# An antibody Fv against Selenoprotein W

Our target was Selenoprotein W from *Nitzschia inconspicua*, possibly a single domain of it.

Target sequence: MTKLKVQVQYCGYGKYYRGLKKWLEEQPDLADQIEIEGVEDRGVTGNFEIRIGPDRKLIHSKRTRGQGRAESTQERAVIAELIQDYIDENQ

Starting Fv, numbered sequentially along each chain: VH: EVQLVESGGGLVQPDGSLRLSCAVSGYSITRGYFWNWIRQTPGKGLEWVASVTYRGNTFYNPSVKGRITISRDGSKNTFYLQMNSLRAEDTAVYYCAKRASPFTPFALDVWGQGTLVTVSS VL: DIQLTQSPSSLSASVGDRVTITCRASKSDSEYLSHYLNWYQQKPGRAPKLLIYAASRLQSGVPSRFSGSGSGTDFTLTISSLQPEDFATYYCQQTYSDTQTFGQGTKVEIK

Predicted structure:
């Protein structure tokens, strides 16, 4: 079973990327099903953008949806639930 | 279009129990969003109590941990607040409310009318 | 644990006045607290109504005379020209921390 790719694209927010990555990897229902990759932008872009799967479905966007850097447990839970929805729909 | 209606409030003795219900119409509570209980008192104002997600995950205010449980029944499109070991400070109007969208961090856009819980002495 | 303090606790104003209400957070662990700061209006006997989310974004159906601004620990709700239906209590809310909190409210009364 191939793990689902989760890409976090960010600009200067490495601390927040690492925090989210650690949190998601601690979730028992997700840890064995996902592979999390960070892509740091060159220059100042304002991005903190999360895309999943081969179709690169956008599930979180600071730039286009006014969302933050996934800092609260509840915001992280939304991200986790959207990932789980994707897994359930694309098995 | 989405409507929330609380029920189950009333007068209860200290250390007693009460279950509140929030009936939801116009949207399935297992399809999306977070479903929330908020209470309001003259002394403490508005206070978040608990949330349950469309996938069934739960979150609680530490002030109510161990005494209050949020749950849901997708077949009745209803979520609940079970309150045990009730105290005077639990006297409040209890509202249920829906989170505005999966993209808006926990802003609450649809609220019920509220149900009063009074813990007597 | 983020406490929100609103100022003033109450005010009296006339129709047509510009009204400004502030909300101050006890701390900000993030420069992005504004993404998690919301404003509500509540009339007696009614549930709160969402006005502003993410500090400055206007909820659908809310009149453009309402606006929000702020960053760091200081946030402001402004009503540019007060209308008769705007006499109410206003609350800020933060959802940044794991425990959501509300300000104590600001009552806007007719002068």
């Amino acid at each position: 079973m191939t793990k689902l790719k989760v890409q976090v694209q960010y600009c200067g927010y490495g601390k927040y990327y690492r925090g989210l990555k650690k949190w998601l990897e601690e979730q028992p229902d997700l840890a064995d099903q996902i592979e999390i990759e960070g892509v740091e932008d060159r220059g100042v872009t304002g991005n903190f953008e999360i895309r999943i799967g081969p179709d690169r479905k956008l599930i979180h966007s600071k730039r286009t949806r006014g969302q933050g850097r996934a800092e609260s447990t509840q915001e992280r839970a939304v991200i986790a639930e959207l990932i789980q929805d994707y897994i359930d729909e694309n098995q | 279009e989405v409507q929330l209606v609380e029920s189950g409030g009333g007068l209860v003795q200290p250390d007693g129990s009460l279950r509140l219900s929030c009936a939801v119409s116009g949207y399935s509570i297992t399809r999306g969003y977070f479903w929330n209980w908020i209470r309001q008192t003259p002394g403490k104002g508005l206070e978040w109590v608990a949330s349950v997600t469309y996938r069934g995950n739960t979150f609680y205010n530490p002030s109510v941990k161990g005494r209050i449980t949020i749950s849901r029944d997708g077949s009745k499109n209803t979520f609940y607040l079970q309150m045990n070991s009730l105290r005077a400070e639990d006297t409040a109007v209890y509202y249920c409310a829906k989170r505005a969208s999966p993209f808006t961090p926990f802003a609450l856009d649809v609220w019920g009318q509220g149900t009063l819980v009074t813990v007597s002495s | 644990d983020i406490q929100l303090t609103q100022s003033p606790s109450s005010l009296s104003a006339s129709v047509g006045d510009r009204v400004t209400i502030t909300c101050r957070a006890s701390k900000s662990d993030s420069e992005y607290l504004s993404h998690y700061l919301n404003w509500y209006q509540q009339k007696p006997g009614r549930a709160p109504k969402l006005l502003i989310y993410a500090a400055s974004r206007l909820q659908s159906g809310v009149p453009s005379r309402f606006s929000g601004s702020g960053s760091g620990t200081d946030f402001t709700l402004t009503i540019s020209s007060l209308q008769p239906e705007d006499f109410a209590t206003y609350y800020c809310q933060q959802t940044y921390s794991d425990t959501q909190t509300f300000g104590q409210g600001t009552k806007v009364e007719i002068k």

Every structure and outcome here is a computational prediction, and none comes from an assay.

## Along the target's helix

We began with heavy Phe106Asp, and predicted affinity fell far below that of the starting design, our first incumbent. This CDR-H3 phenylalanine had rested against the target's Gln74, Glu75 and Val78. The variant could not be placed reliably, plausibly because it traded a nonpolar ring for a negative charge beside a glutamate.

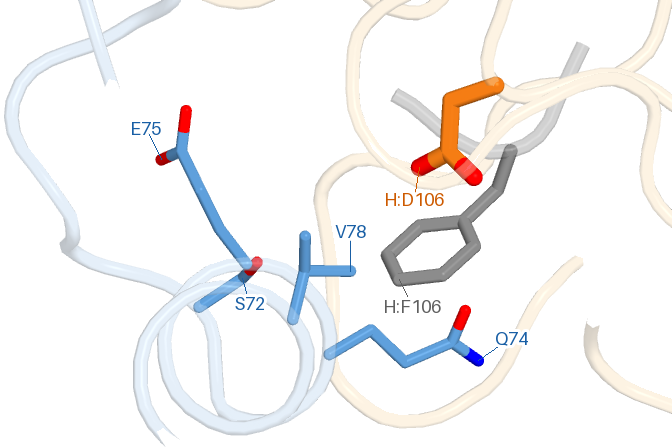
Heavy Phe106Asp near Gln74, Glu75 and Val78, with the old side chain gray, the new one orange and target residues blue. Dashes in these pictures mark polar contacts in a single prediction; the text follows the consensus of the predictions, so the two can differ.

With heavy Phe34Trp, in CDR-H1, predicted affinity increased, and this variant became the incumbent. Phenylalanine had reached only the target's Val78. Tryptophan also covered Gln74 and Ala77 and hydrogen-bonded to Glu81. A larger ring bearing an NH donor seemed to suit this partly nonpolar, partly acidic surface.

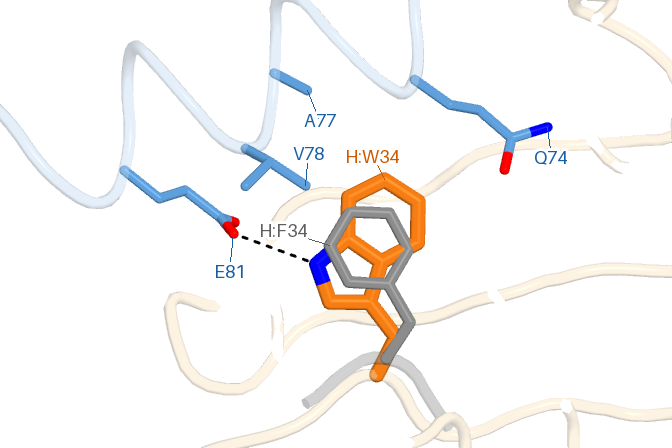
Heavy Phe34Trp with target Gln74, Ala77, Val78 and Glu81.

Light Asp98His, in CDR-L3, scored far below the incumbent. Aspartate had hydrogen-bonded to both the backbone and side chain of the target's Thr73, while its own backbone bonded to Gln74. Histidine gave no dependable pose, perhaps because its ring could not reproduce that compact arrangement.

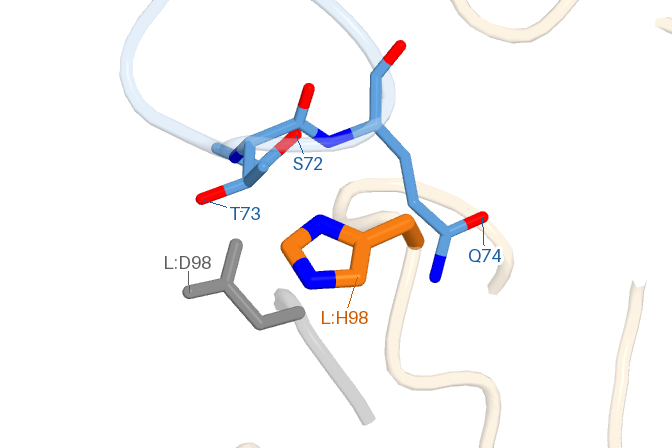
Light Asp98His, laid onto the earlier design's pose, with target Ser72, Thr73 and Gln74.

Heavy Phe103Asn + light Asp98Thr was much less likely to bind, by the model. Phe103, in CDR-H3, had lain against the target's Arg65 and Leu82, and Asp98 had held Thr73. The predicted complex was uncertain. Losing the aspartate may again have hurt, but the two changes could not be separated.

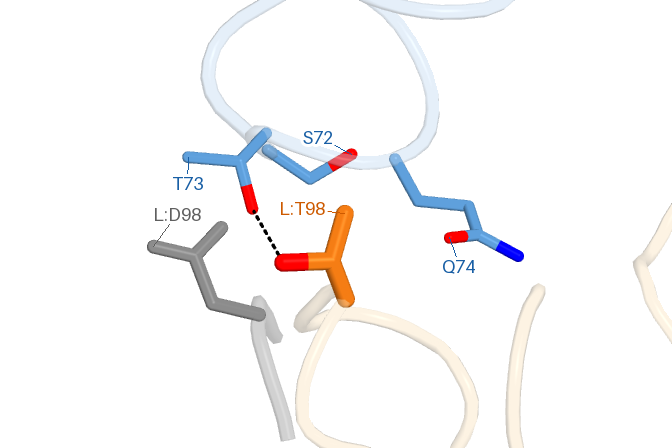
Light Asp98Thr with target Ser72, Thr73 and Gln74.

For heavy Tyr54Arg, in CDR-H2, predicted affinity was far lower. Tyrosine had lain across the target's Glu81 and Asp85, hydrogen-bonding to the latter. You might expect arginine to suit two acids, yet no convincing pose emerged. The ring's shape and hydroxyl apparently mattered more than opposite charge.

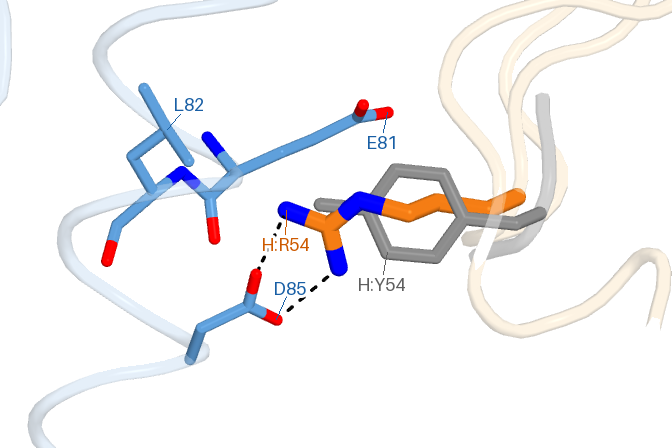
Heavy Tyr54Arg with target Glu81, Leu82 and Asp85.

## Around the target's Arg65 and the neighboring helix

Heavy Phe103Trp left predicted affinity essentially unchanged, so the incumbent stayed. Tryptophan still leaned on the target's Arg65 but lost the contact with Leu82. The bigger ring found no new partner.

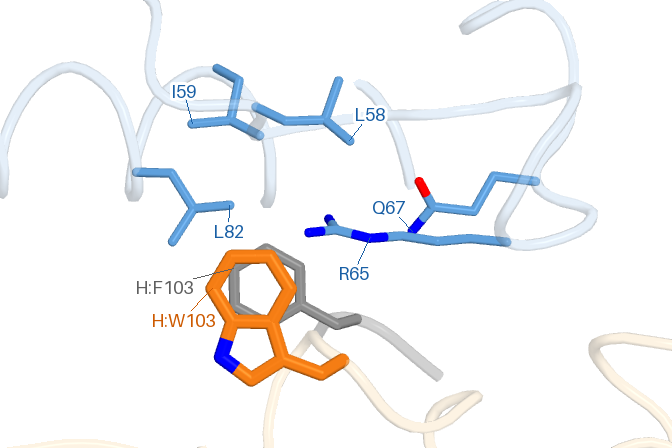
Heavy Phe103Trp with target Arg65, Gln67 and Leu82.

Predicted affinity decreased sharply with heavy Thr53Tyr + light Ser30Pro. Thr53, in CDR-H2, had hydrogen-bonded to the target's Glu81, and Ser30, in CDR-L1, to Arg69. The variant's placement was unreliable. Tyrosine might have crowded the helix, or proline, lacking a hydroxyl and constraining the backbone, might have disturbed CDR-L1.

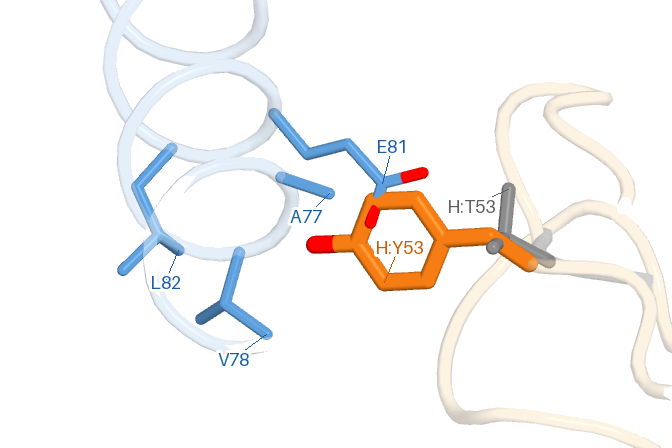
Heavy Thr53Tyr, laid onto the earlier design's pose, with target Ala77, Val78, Glu81 and Leu82.

Heavy Trp34Phe + light Tyr96Lys scored about level with the incumbent and was not kept. Phenylalanine gave up the target's Ala77 and the bond to Glu81. In CDR-L3, lysine replaced tyrosine's hydrogen bond to Glu71 with a salt bridge, though it also approached the positive Arg69. That bridge may have offset the loss of tryptophan, but lysine was never tested alone.

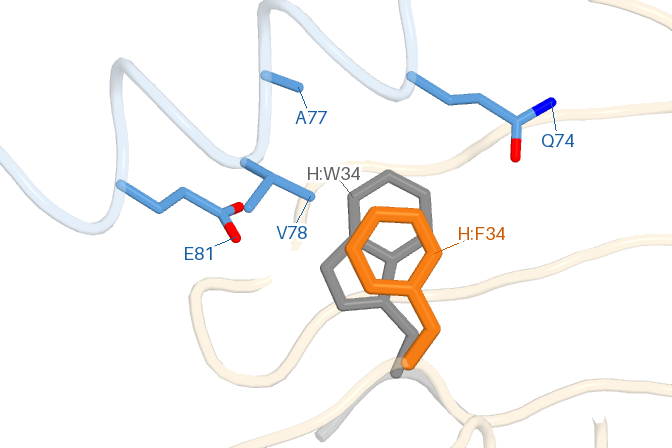
Heavy Trp34Phe with target Gln74, Ala77, Val78 and Glu81.

Heavy Phe59Arg + heavy Phe103Leu made binding much less likely, by the model. Phe59, in CDR-H2, had covered the target's Ala77, and Phe103 had met Arg65 and Leu82. No trustworthy pose remained. A charged group is a poor partner for alanine's methyl, although either change could have been responsible.

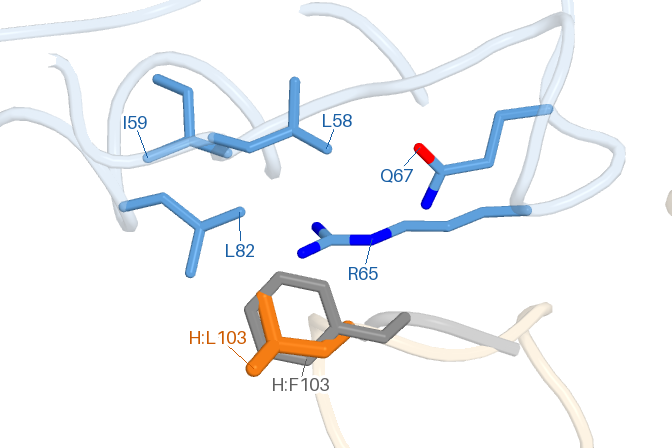
Heavy Phe103Leu with target Arg65, Gln67 and Leu82.

With heavy Arg55Gln + heavy Phe103Ser, predicted affinity was far lower. Arg55, in CDR-H2, had lain along the target's Glu81 and Gln84 and formed salt bridges with Asp85 and Asp88. Neutral glutamine cannot make those bridges, which could explain the uncertain pose, but the ring at 103 had gone too.

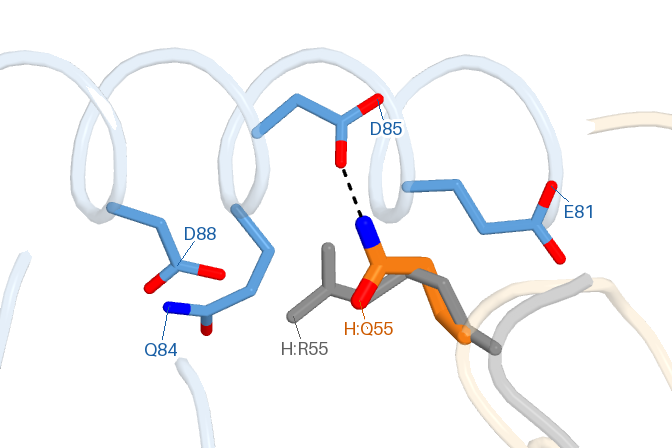
Heavy Arg55Gln with target Glu81, Gln84, Asp85 and Asp88.

Heavy Phe103Asp + light Gln100Trp scored above the incumbent and replaced it. Asp103 only grazed the target's Arg65 and Gln67. In CDR-L3, Trp100 settled against Gln74, which glutamine had merely brushed. Elsewhere, light Asp29 gained a salt bridge to Arg69. Neither change could claim the credit alone, but the ring at 103 was evidently dispensable here, which cast suspicion on the partner changes in the earlier pairs involving that position.

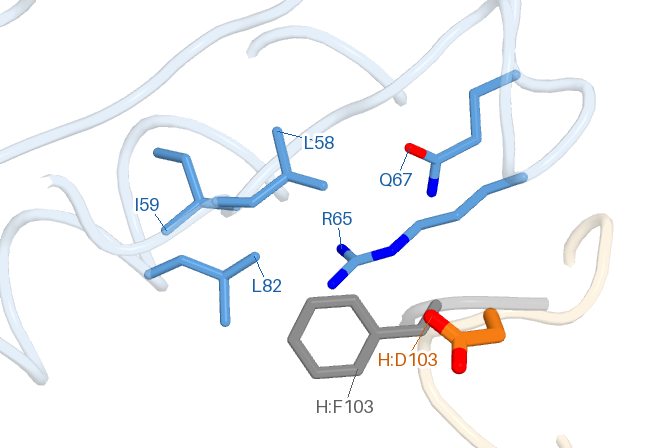
Heavy Phe103Asp with target Arg65, Gln67 and Leu82.

## The target's loop and the start of its helix

For light Tyr32Met, in CDR-L1, predicted affinity was higher, and we carried the change forward. Methionine kept tyrosine's contacts with the target's Lys62 and Arg69 but lost its hydrogen bond to Tyr13. A flexible chain may have fitted those long side chains better, though the contacts alone did not explain the gain.

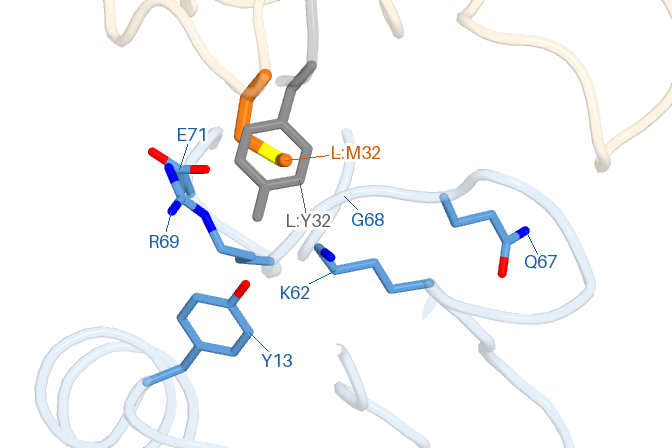
Light Tyr32Met with target Tyr13, Lys62 and Arg69.

Light Trp100Val decreased predicted affinity. Valine scarcely reached the target's Gln74, and heavy Phe59 and Phe106 also lost their contacts with it. A new hydrogen bond from heavy Arg99 to Gln74 was among the gains, but these did not compensate. This suggested that the broad ring at light 100 was useful in itself.

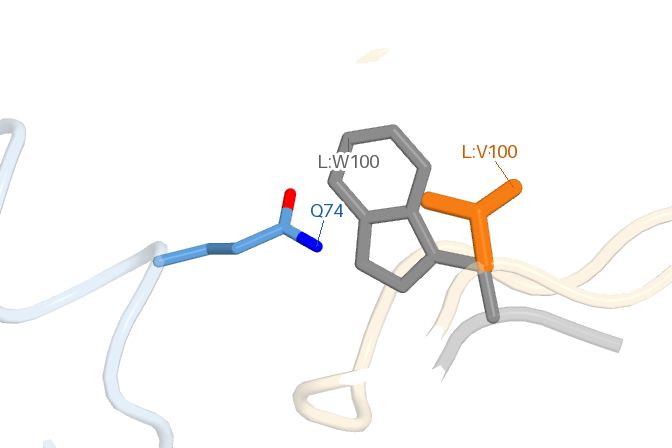
Light Trp100Val with target Gln74.

Heavy Thr53Ser was about as likely to bind as the incumbent, by the model, and was set aside. Serine kept the hydrogen bond to the target's Glu81 while losing threonine's packing against it. The hydroxyl seemed to matter more than the methyl.

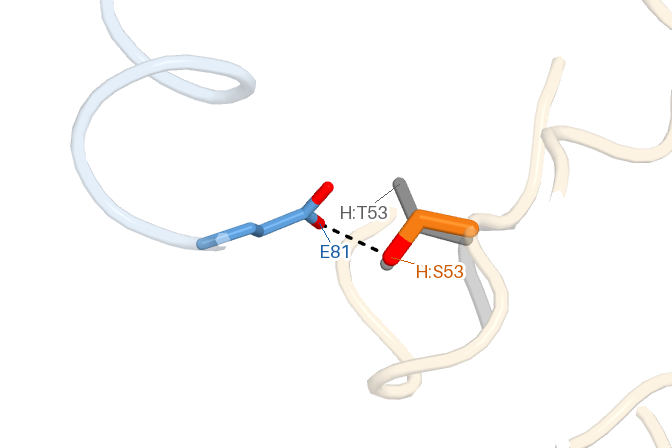
Heavy Thr53Ser with target Glu81.

Light Tyr36Asp + light Ser97Tyr scored below the incumbent. Tyr36, in CDR-L1, had rested on the target's Gly68 and hydrogen-bonded to its backbone and to Glu75. Aspartate lost those contacts and put a negative charge near Glu75. Position 97, in CDR-L3, stayed marginal with either residue, so aspartate was the likelier cause, though it was not isolated.

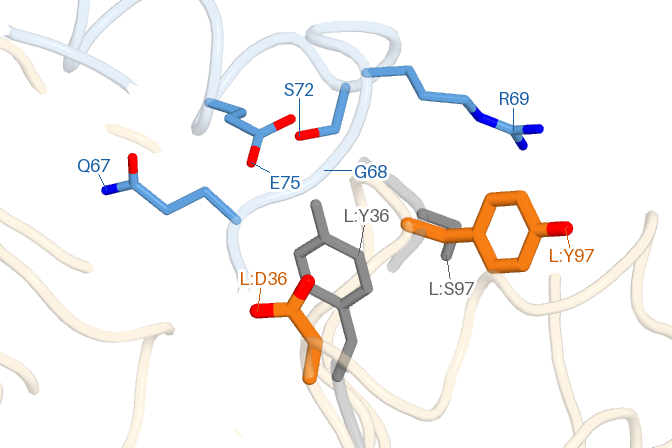
Light Tyr36Asp + light Ser97Tyr with target Gly68, Ser72 and Glu75.

Predicted affinity held steady with light His35Tyr, in CDR-L1, and the incumbent remained. Histidine had hydrogen-bonded to the backbone of the target's Gly66. Tyrosine lost that bond but spread across Arg65, Gly66 and Gln67, apparently an even trade.

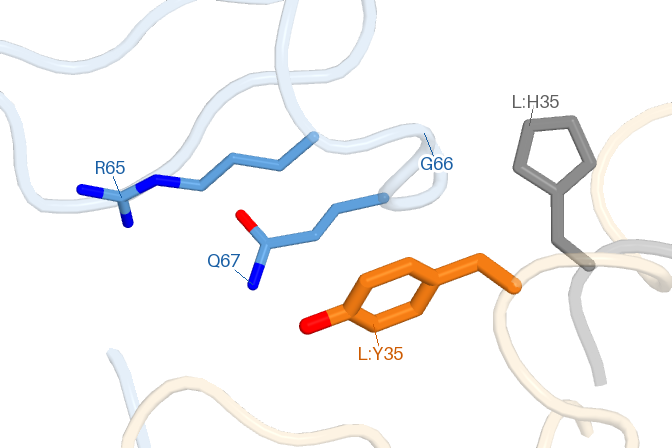
Light His35Tyr with target Arg65, Gly66 and Gln67.

## CDR-H2 against the helix

Heavy Tyr54Met lowered predicted affinity steeply. Methionine still touched the target's Glu81 but lost both the packing and the hydrogen bond at Asp85, and heavy Trp34 lost its bond to Glu81. As with arginine, a flexible chain seemed unable to replace a rigid ring carrying a hydroxyl.

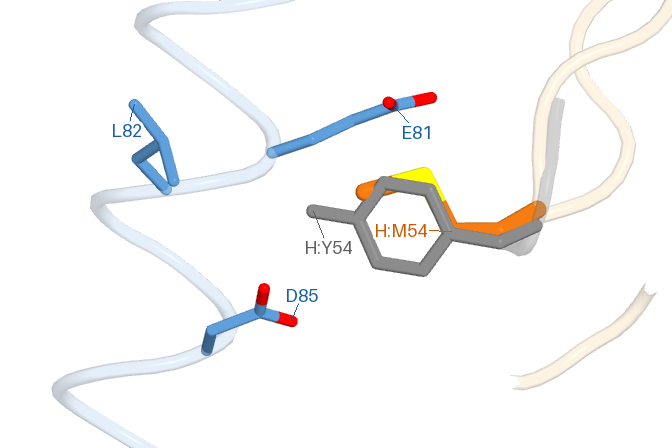
Heavy Tyr54Met with target Glu81, Leu82 and Asp85.

Heavy Phe59Asp was far less likely to bind, by the model. Phenylalanine had covered the target's Gln74 and Ala77, and aspartate yielded no credible pose. Together with the earlier pair containing arginine here, this suggested that the patch preferred a nonpolar ring to either charge.

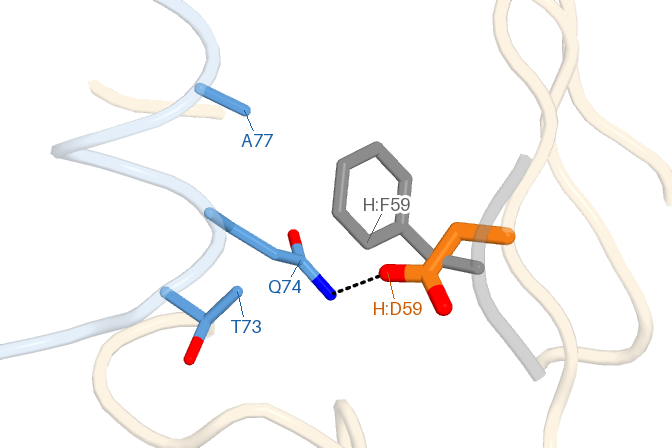
Heavy Phe59Asp with target Thr73, Gln74 and Ala77.

## What the target wants

The best design carried heavy Phe34Trp + heavy Phe103Asp + light Tyr32Met + light Gln100Trp. Its predicted affinity was far higher than the starting design's, and its interface was modelled with confidence.

Final sequence: VH: EVQLVESGGGLVQPDGSLRLSCAVSGYSITRGYWWNWIRQTPGKGLEWVASVTYRGNTFYNPSVKGRITISRDGSKNTFYLQMNSLRAEDTAVYYCAKRASPDTPFALDVWGQGTLVTVSS VL: DIQLTQSPSSLSASVGDRVTITCRASKSDSEMLSHYLNWYQQKPGRAPKLLIYAASRLQSGVPSRFSGSGSGTDFTLTISSLQPEDFATYYCQQTYSDTWTFGQGTKVEIK

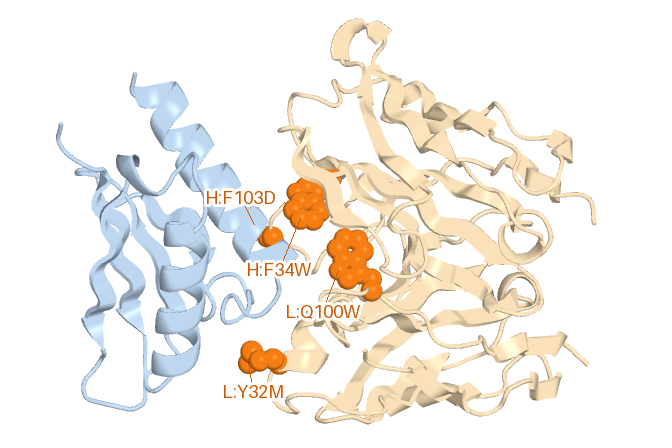
The final complex, with the target pale blue, the binder pale orange and side chains that differ from the start as orange spheres.

So what did the predictions favor? Over the target's Gln74, Ala77 and Val78, they favored an aromatic cluster of heavy Trp34, Phe59 and Phe106 with light Trp100. Along the acidic stretch of Glu81, Asp85 and Asp88, they favored well-placed donors: a small hydroxyl residue at heavy 53, tyrosine at heavy 54 and probably arginine at heavy 55. Heavy Asn57 also bonded to Glu81 but was never varied.

On the light chain, they favored aspartate at 98 for the target's Thr73, methionine over tyrosine at 32 beside Lys62 and Arg69, and probably tyrosine at 36 for Gly68 and Glu75. Heavy 103 and light 35 appeared to leave more freedom.

The predictions argued against putting charges into the aromatic cluster, placing an acid beside the target's Glu75, shrinking light Trp100, or swapping heavy Tyr54 for a flexible side chain, even one whose charge looked complementary.